A conserved serine, set between an aspartate and a leucine, is where acyl carrier protein bears the phosphopantetheine arm that holds its cargo. The target here is the acyl carrier protein of Actinomyces, and the binder is a 126-residue nanobody.

Target sequence: MAEQSNDDVLAVITQIVSEESGVDAEDITRSTTFAQDLDVDSLGLLTIATQVEERFGVALDDSLIPTLPTVGALVDLVTAKRA

Starting nanobody: EVQLLESGGGEVQPGGSLRLSCAASGFTFSKYFMSWYRQAPGKQREWVSTIFTEGLPLYAESVKGRFTISRDNAKNTLYLQMSSLRAEDTAVYYCAAIAEGKMIYGGDDDDPGGYWGQGTLVTVKP

In silico complex, binder last:
């Protein structure tokens, strides 16, 4: 299977976030906040993190996910962990 | 008793630099990831930067390339070096500590392992 670029990380995470939040992927940017813009609570954020771990094969530290309130921060974390 | 004491706030001209410090006590600093948040008057609190227990920094898009977060575990101190400051950076800046392994945000199951300082005001004059 072809491995994806960093741009694919954003695309995949955006889709996961869109599905969890119910917000269209077109309305989600790197600056989008989980809590304020997407109304995603702690359980929703854990669900997103779990799916991200499964899709990318990375281990995220659950304790940091709630402190990274933007989609772009999550993308950058995943990108760093894949390296 | 847990304390997070921010300092280094003040008034600065646009394009200027400022260094914030957060002195921590009452917990095992090296076991917590540390964050800076900010809140402008009348606005919601905004995440600025987080530094992991192992030193990996992450930044909000609005501050990338201008702000640098660091920590000194020997001194139990968190820093934020701010440069190229703009009027939009004017806010009260808060230091926060979150225990590794806890999901704490906004306090659904407020875990006493999440701690916040009282803030230091940064004003970038027009």
């Amino acid at each position: 299977m072809a491995e994806q670029s960093n741009d694919d990380v954003l695309a995949v995470i955006t889709q996961i976030v869109s599905e969890e939040s119910g917000v269209d992927a077109e309305d989600i940017t790197r600056s989008t906040t989980f809590a304020q813009d997407l109304d995603v609570d702690s359980l929703g954020l854990l669900t997103i993190a779990t799916q991200v771990e499964e899709r990318f094969g990375v281990a995220l530290d659950d304790s940091l996910i709630p402190t990274l309130p933007t989609v772009g921060a999550l993308v950058d974390l995943v990108t760093a962990k894949r390296a | 008793e847990v304390q997070l004491l921010e300092s280094g706030g003040g008034e600065v001209q646009p394009g200027g630099s400022l260094r914030l410090s957060c002195a921590a006590s009452g917990f095992t600093f090296s076991k917590y990831f540390m964050s800076w948040y900010r809140q402008a008057p009348g606005k919601q609190r905004e995440w600025v930067s987080t530094i992991f227990t192992e030193g990996l920094p992450l930044y909000a898009e609005s501050v990338k390339g201008r702000f640098t977060i660091s920590r000194d575990n020997a001194k139990n101190t968190l820093y934020l070096q701010m440069s190229s400051l703009r009027a939009e950076d004017t806010a009260v800046y808060y230091c926060a500590a979150i225990a590794e392994g806890k999901m704490i945000y906004g306090g659904d199951d407020d875990d006493p392992g999440g701690y916040w300082g009282q803030g230091t005001l940064v004003t970038v004059k027009p």

All structures and outcomes below are computed predictions, and none has been checked by experiment. Residues are numbered sequentially along each chain, without an antibody numbering scheme.

At the start, the nanobody's Phe33 (CDR1), Trp47 (framework), Phe52 and Leu58 (both CDR2) cover a hydrophobic patch that includes target Leu64, Leu68 and Leu77. Framework Glu61 and Lys64 form salt bridges with target Arg30 and Asp76, respectively, and the backbone of CDR3 Gly101 hydrogen-bonds to target Ser63. Each variant is made by mutating the working design, meaning the best nanobody so far.

Of the starting design and the p.Leu58Ile + p.Ala99Val variant, the better predicted binder is the starting design. Its Leu58 rests against target Leu68, Asp76 and Leu77, while Ala99 in CDR3 only grazes target Ser63. Both mutations introduce branching next to the backbone, which may be hard to accommodate, but the variant has no reliable pose in which to check this.

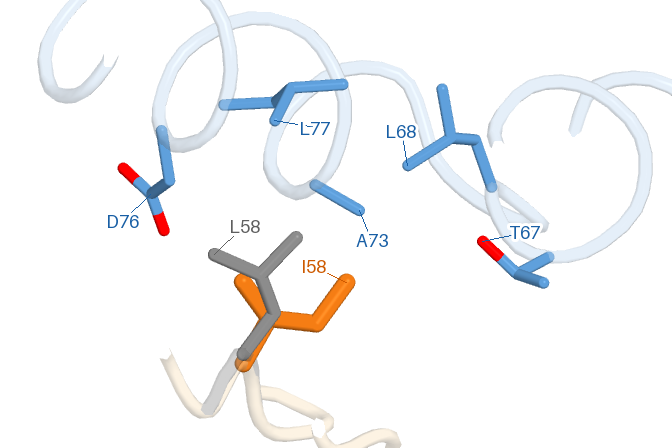
The p.Leu58Ile site, with the old side chain gray, the new one orange, and target residues including Leu68, Asp76 and Leu77 blue. Here and below, any dashes link polar atoms that lie close in one sampled model; some don't hold up in repeat predictions, and the text doesn't count them.

The sequence containing p.Leu58Asp + p.Lys102Ser is predicted to bind more loosely and is set aside. No dependable complex emerges. A carboxylate at position 58 would face two target leucines and the like charge of target Asp76, a plausible penalty, although losing the light touch of CDR3 Lys102 on target Asp62 and Ser63 may contribute.

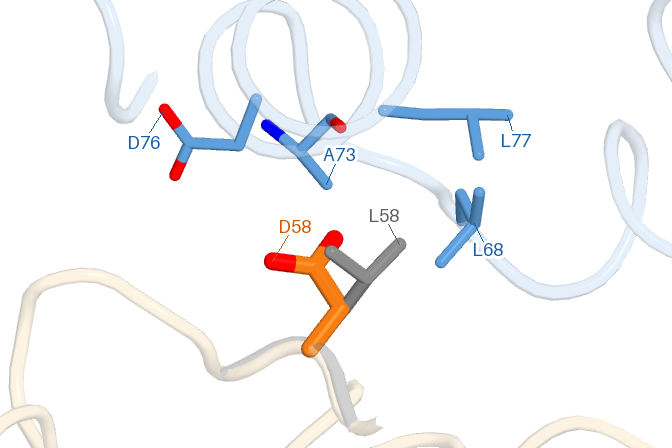
The p.Leu58Asp mutation, laid onto the earlier pose beside target Leu68, Asp76 and Leu77.

With p.Thr50Ser + p.Lys102Tyr, predicted binding is essentially unaffected, and the working design stands. CDR2 position 50 gives up a marginal contact with target Thr67, and the new Tyr102 merely brushes target Pro66. The pose shifts, taking binder Trp47 and Leu58 off target Leu68 and breaking the hydrogen bond to target Ser63. The contacts do not explain why these losses cost so little.

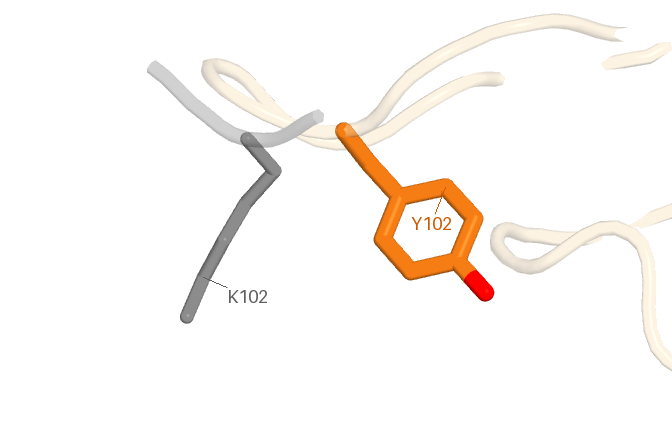
The p.Lys102Tyr site, with the old binder laid onto the new pose and no target residue near enough to draw.

Given p.Leu58Phe, the variant is expected to surpass the working design in binding, and it takes over that role. The ring meets the same target residues as the leucine: Leu68, Asp76 and Leu77. Nearby, binder Trp47 gains target Thr70, while binder Thr50 packs against target Leu68 and hydrogen-bonds to the backbone of target Thr67. Binder Leu56 loses target Ala80. This mutation acts alone and earns the credit, probably because the broader, flat side chain seats the whole surface better.

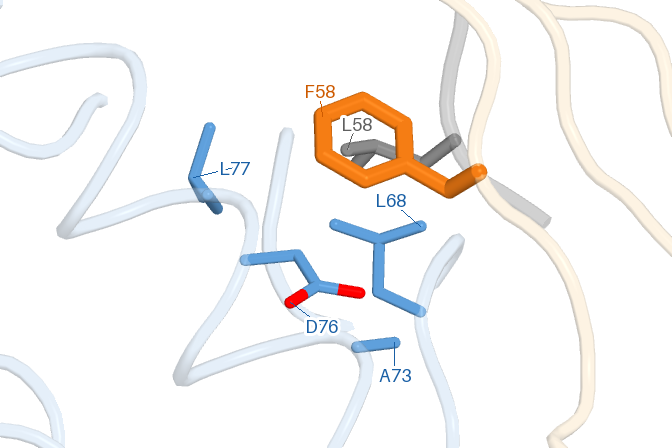
The p.Leu58Phe mutation among target Leu68, Ala73, Asp76 and Leu77.

Between the working design and p.Phe33His + p.Phe58Met, the better predicted binder is by far the working design. Its Phe33 lies on target Leu64 and Thr67, and its Phe58 on the leucine patch. The variant makes one ring more polar and replaces the other with a flexible chain. It cannot be placed with confidence, so the two effects remain entangled.

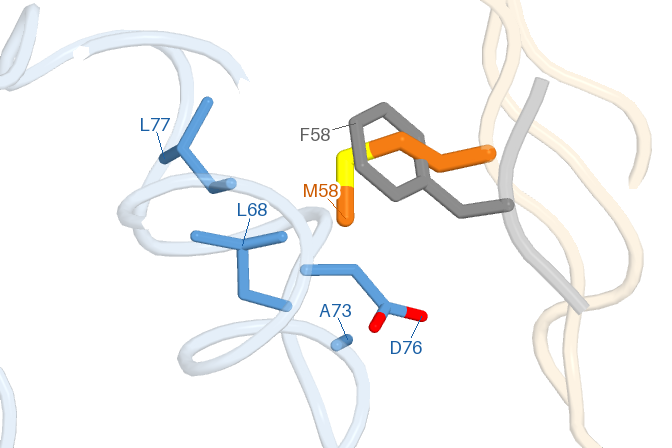
The p.Phe58Met mutation beside target Leu68, Asp76 and Leu77.

The sequence containing p.Phe33Lys + p.Phe58Trp is modelled as binding far more loosely and is dropped. Lysine would bring a charge toward target Leu64, and tryptophan may be too bulky for the space by target Leu68 and Leu77. Without a trustworthy pose, both explanations are conjecture.

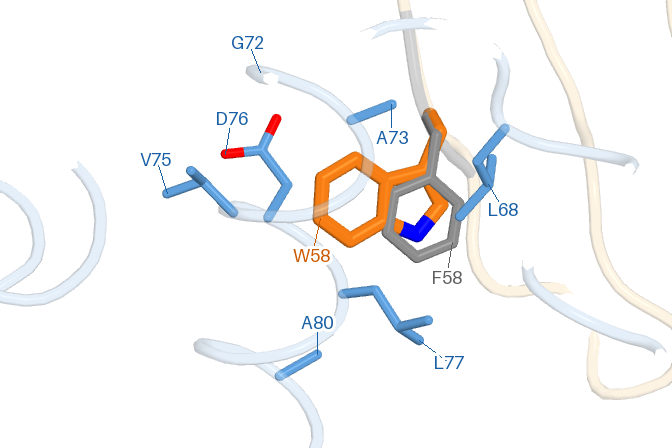
The p.Phe58Trp mutation, laid onto the earlier pose near target Leu68, Ala73, Asp76, Leu77 and Ala80.

With p.Ser35Arg, predicted binding suffers greatly, so the serine stays. This small CDR1 residue just reaches target Thr67, and its replacement leaves no convincing complex. A long, charged side chain probably has no room here, which shows how a position with little contact can still be restrictive.

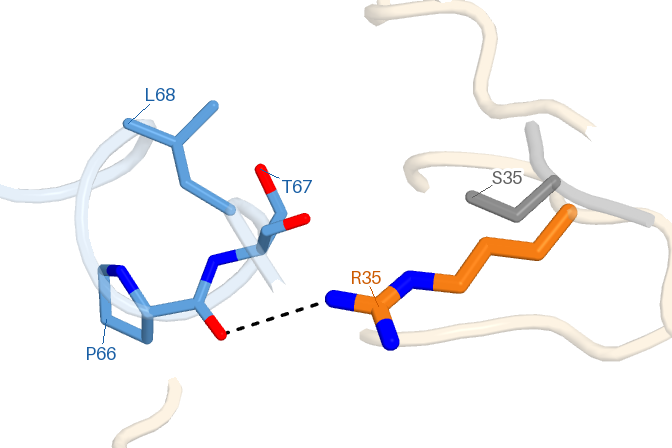
The p.Ser35Arg mutation near target Pro66, Thr67 and Leu68.

Given p.Ile98Thr + p.Gly101Ala, the variant is expected to fall far short of the working design and is discarded. In the unmutated CDR3, Ile98 leans on target Thr67 and the Gly101 backbone bonds to target Ser63. Threonine offers less nonpolar surface, and alanine restricts backbone angles open to glycine. Either could unsettle the loop, but the variant's placement is too uncertain to tell.

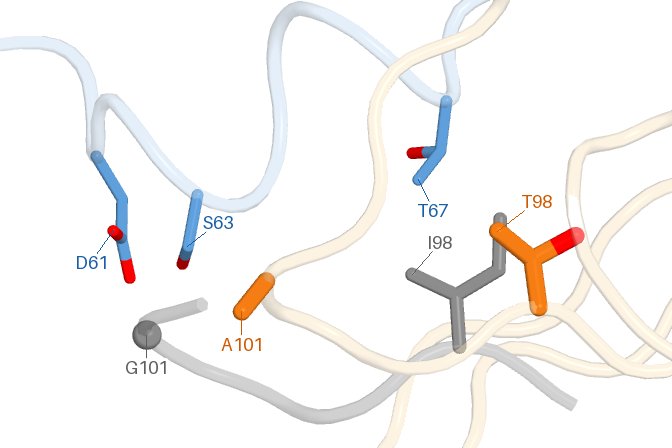
The p.Ile98Thr + p.Gly101Ala mutations with target Asp61, Ser63 and Thr67.

Of the working design and p.Phe33His + p.Asp110Tyr, the better predicted binder is the variant, and both mutations are carried forward. His33 keeps the phenylalanine's contacts with target Leu64 and Thr67. In CDR3, Tyr110 reaches target Ser42, the conserved serine, where the aspartate had no lasting partner. Added contact and less negative charge near an acidic target may both help, though neither mutation is isolated. Histidine's acceptance here also casts suspicion on the methionine in p.Phe33His + p.Phe58Met.

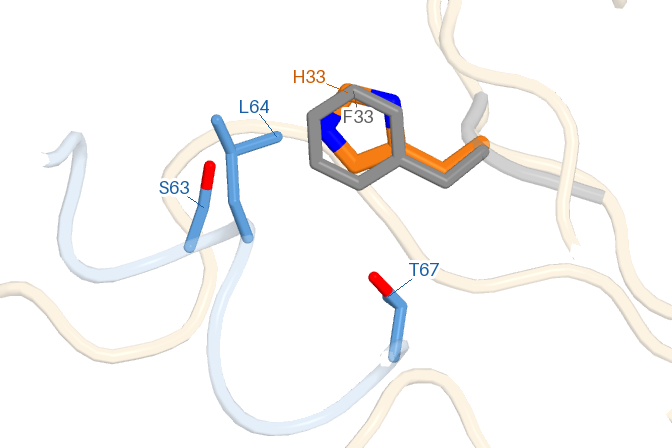
The p.Phe33His mutation beside target Ser63, Leu64 and Thr67.

The sequence containing p.Asp109Leu + p.Gly113Tyr is predicted to bind more tightly and becomes the working design. Neither original CDR3 residue holds a steady contact. Now Leu109 lies against target Ser42 and Leu45, and Tyr113 covers target Thr67, which binder His33 and Ile98 relinquish. The pair seems to widen the interface while removing another negative charge.

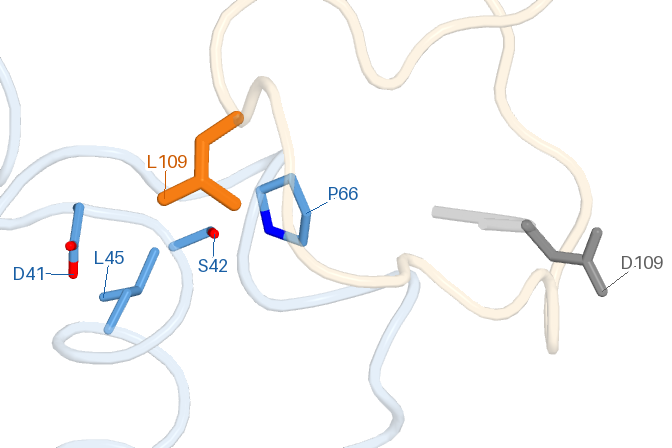
The p.Asp109Leu site, with the old binder laid onto the new pose near target Asp41, Ser42, Leu45 and Pro66.

With p.Leu109His + p.Pro112Glu, predicted binding suffers severely, and neither mutation is kept. His109 loses target Leu45 and scarcely reaches target Ser42. Binder Pro112 rests on target Pro66, whereas the glutamate finds no stable partner. Lost nonpolar contact, a looser loop and added negative charge could all contribute.

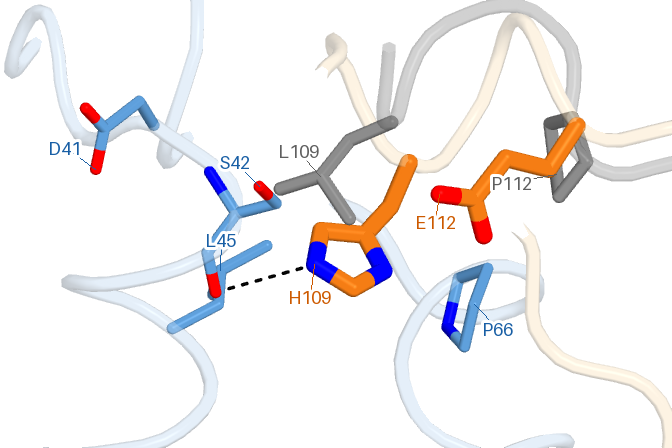
The p.Leu109His + p.Pro112Glu mutations with target Ser42, Leu45 and Pro66.

Given p.Phe58Leu + p.Ile104Leu, the variant is expected to bind far less well than the working design, which is retained. Leu58 touches target Asp76 but neither leucine, and binder Trp47 loses target Leu68, Thr70 and a hydrogen bond to the Thr67 backbone. In CDR3, Leu104 trades faint contacts with target Leu46, Asp62 and Pro66 for firmer packing on Pro66 alone. The reversion at 58 is the likelier cause, since it undoes a gain already seen in isolation.

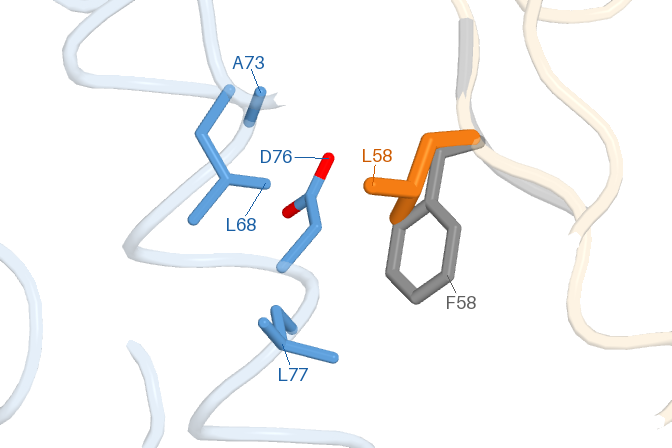
The p.Phe58Leu mutation facing target Leu68, Asp76 and Leu77.

Between the working design and p.Phe58Ile + p.Leu109Met, the working design remains the better predicted binder by a wide margin. The variant yields no credible pose. It removes the ring from target Leu68 and Leu77 and alters the side chain facing target Ser42 and Leu45. The result fits a preference for phenylalanine at 58, without clearing the methionine.

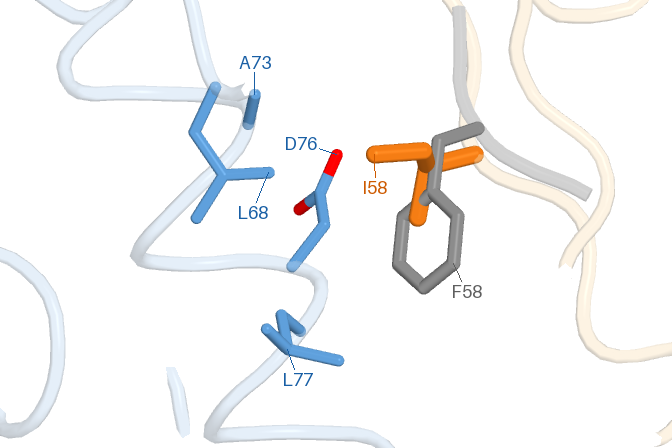
The p.Phe58Ile mutation next to target Leu68, Asp76 and Leu77.

The sequence containing p.Phe52Ile + p.Glu100Leu is computed to bind more loosely and is not adopted. Binder Phe52 spans target Leu64, Leu68 and Leu77, but isoleucine reaches only Leu64. CDR3 position 100 skims target Ser63 either way. Backbone hydrogen bonds from binder Gly101 and Gly107 to target Ser63 and Ser42 disappear, and new packing on target Thr67, Leu46 and Ser42 apparently fails to compensate.

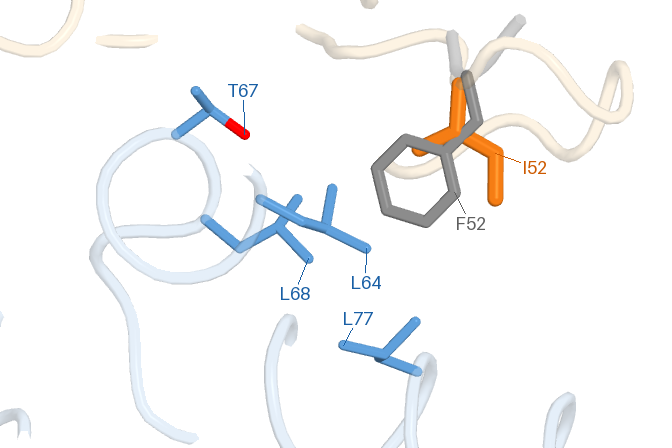
The p.Phe52Ile mutation with target Leu64, Thr67, Leu68 and Leu77.

With p.Phe52Ala + p.Met103Leu, predicted binding improves greatly, and the variant becomes the working design. Ala52 retains only target Leu64, and CDR3 Leu103 loses the methionine's faint contact with target Asp62. Binder His33, however, now hydrogen-bonds to target Asp61 and Ser63. Against this, binder Trp47 leaves target Leu68, binder Gly107 loses its bond to target Ser42, and binder Glu100 nears the like charge of target Asp61. Isoleucine at 52 sheds the same leucine contacts in a variant with the opposite outcome, so those contacts cannot settle the matter. Perhaps the much smaller alanine lets His33 move into place, although Leu103 may share the credit.

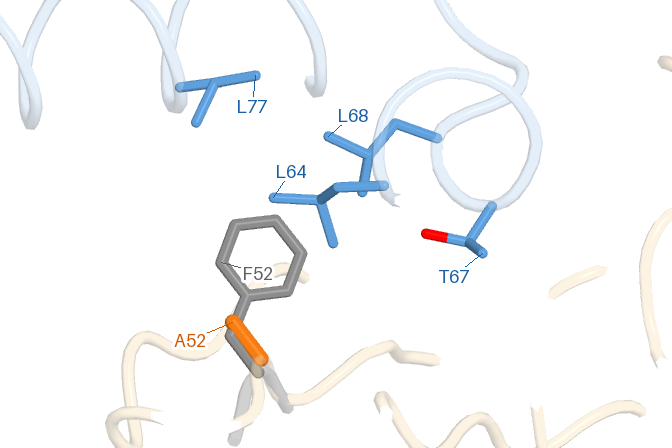
The p.Phe52Ala mutation beside target Leu64, Thr67, Leu68 and Leu77.

Given p.Lys102His + p.Tyr110Ser, the variant is expected to roughly equal the working design, which stays. By now binder Tyr110 packs against target Ala35, Val40 and Asp41 and hydrogen-bonds to the backbone of the latter two, while binder Lys102 grazes target Ser63. Neither replacement keeps a steady contact. The tie is unexplained, and it warns that a well-connected side chain may be dispensable.

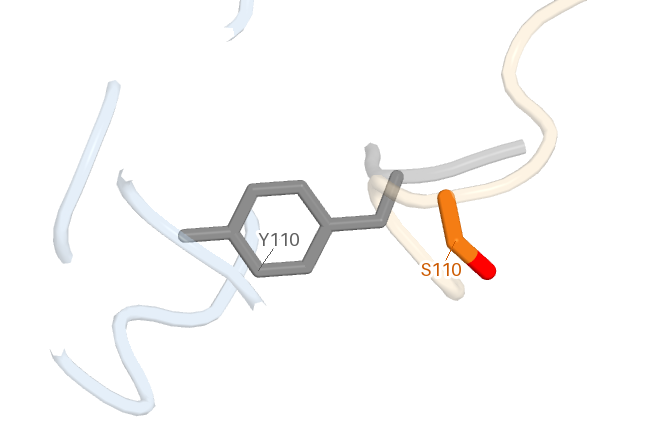
The p.Tyr110Ser site, with the old binder laid onto the new pose and no target residue close enough to show.

Of the working design and p.His33Leu + p.Glu100His, the far better predicted binder is the working design. Leu33 still lies against target Ser63 and Leu64, but its side chain cannot hydrogen-bond to target Asp61 or Ser63. His100 gains a bond to that serine, and binder Ile98 regains target Thr67. Meanwhile binder Gly101 loses its backbone bond, and binder Ala52 and Ile104 come off target Leu64 and Pro66. Disruption of the polar network around position 33 is a reasonable, though unisolated, cause.

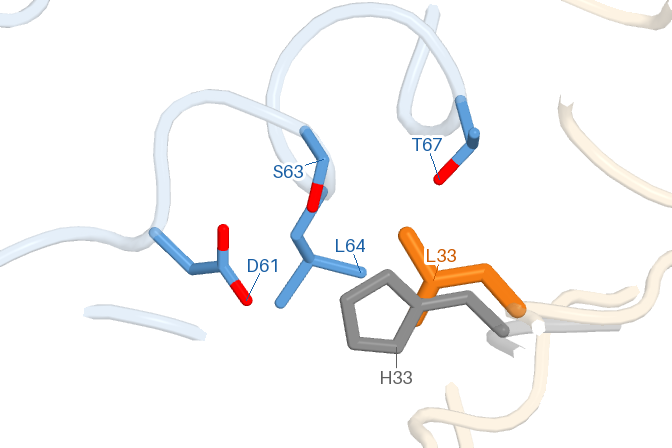
The p.His33Leu mutation with target Asp61, Ser63, Leu64 and Thr67.

The best design overall carries p.Phe33His + p.Phe52Ala + p.Leu58Phe + p.Met103Leu + p.Asp109Leu + p.Asp110Tyr + p.Gly113Tyr. It is predicted to bind far better than the starting nanobody, through a confidently modelled interface.

Final nanobody: EVQLLESGGGEVQPGGSLRLSCAASGFTFSKYHMSWYRQAPGKQREWVSTIATEGLPFYAESVKGRFTISRDNAKNTLYLQMSSLRAEDTAVYYCAAIAEGKLIYGGDLYDPYGYWGQGTLVTVKP

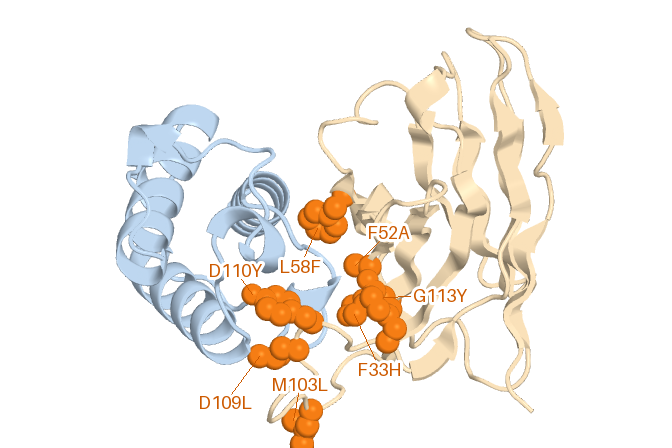
The whole final complex, with the target pale blue, the binder pale orange and the side chains that differ from the start as orange spheres.

Against this target, the predictions favor a hydrophobic center bordered by hydrogen bonds. The clearest preference is phenylalanine at binder position 58, over target Leu64, Leu68 and Leu77, with binder Trp47 and Thr50 bonding to the backbone of target Thr67. Beside it, they favor a histidine at 33 that can bond to target Asp61 and Ser63, together with a small residue at 52 and glycine at 101. In CDR3 they favor nonpolar or aromatic surface: Leu109 near target Ser42, Pro112 on target Pro66 and Tyr113 on target Thr67. The preferences at 33, 52 and in CDR3 rest on paired mutations and are less certain, while binder positions 102 and 110 appear tolerant.

The predictions disfavor arginine in place of the small serine at binder position 35, and every variant that gives up Phe58. With the same caution about pairs, they also argue against a purely nonpolar residue at 33 once its hydrogen bonds have formed, and against polar or acidic replacements for the binder's packing residues at 98, 109 and 112.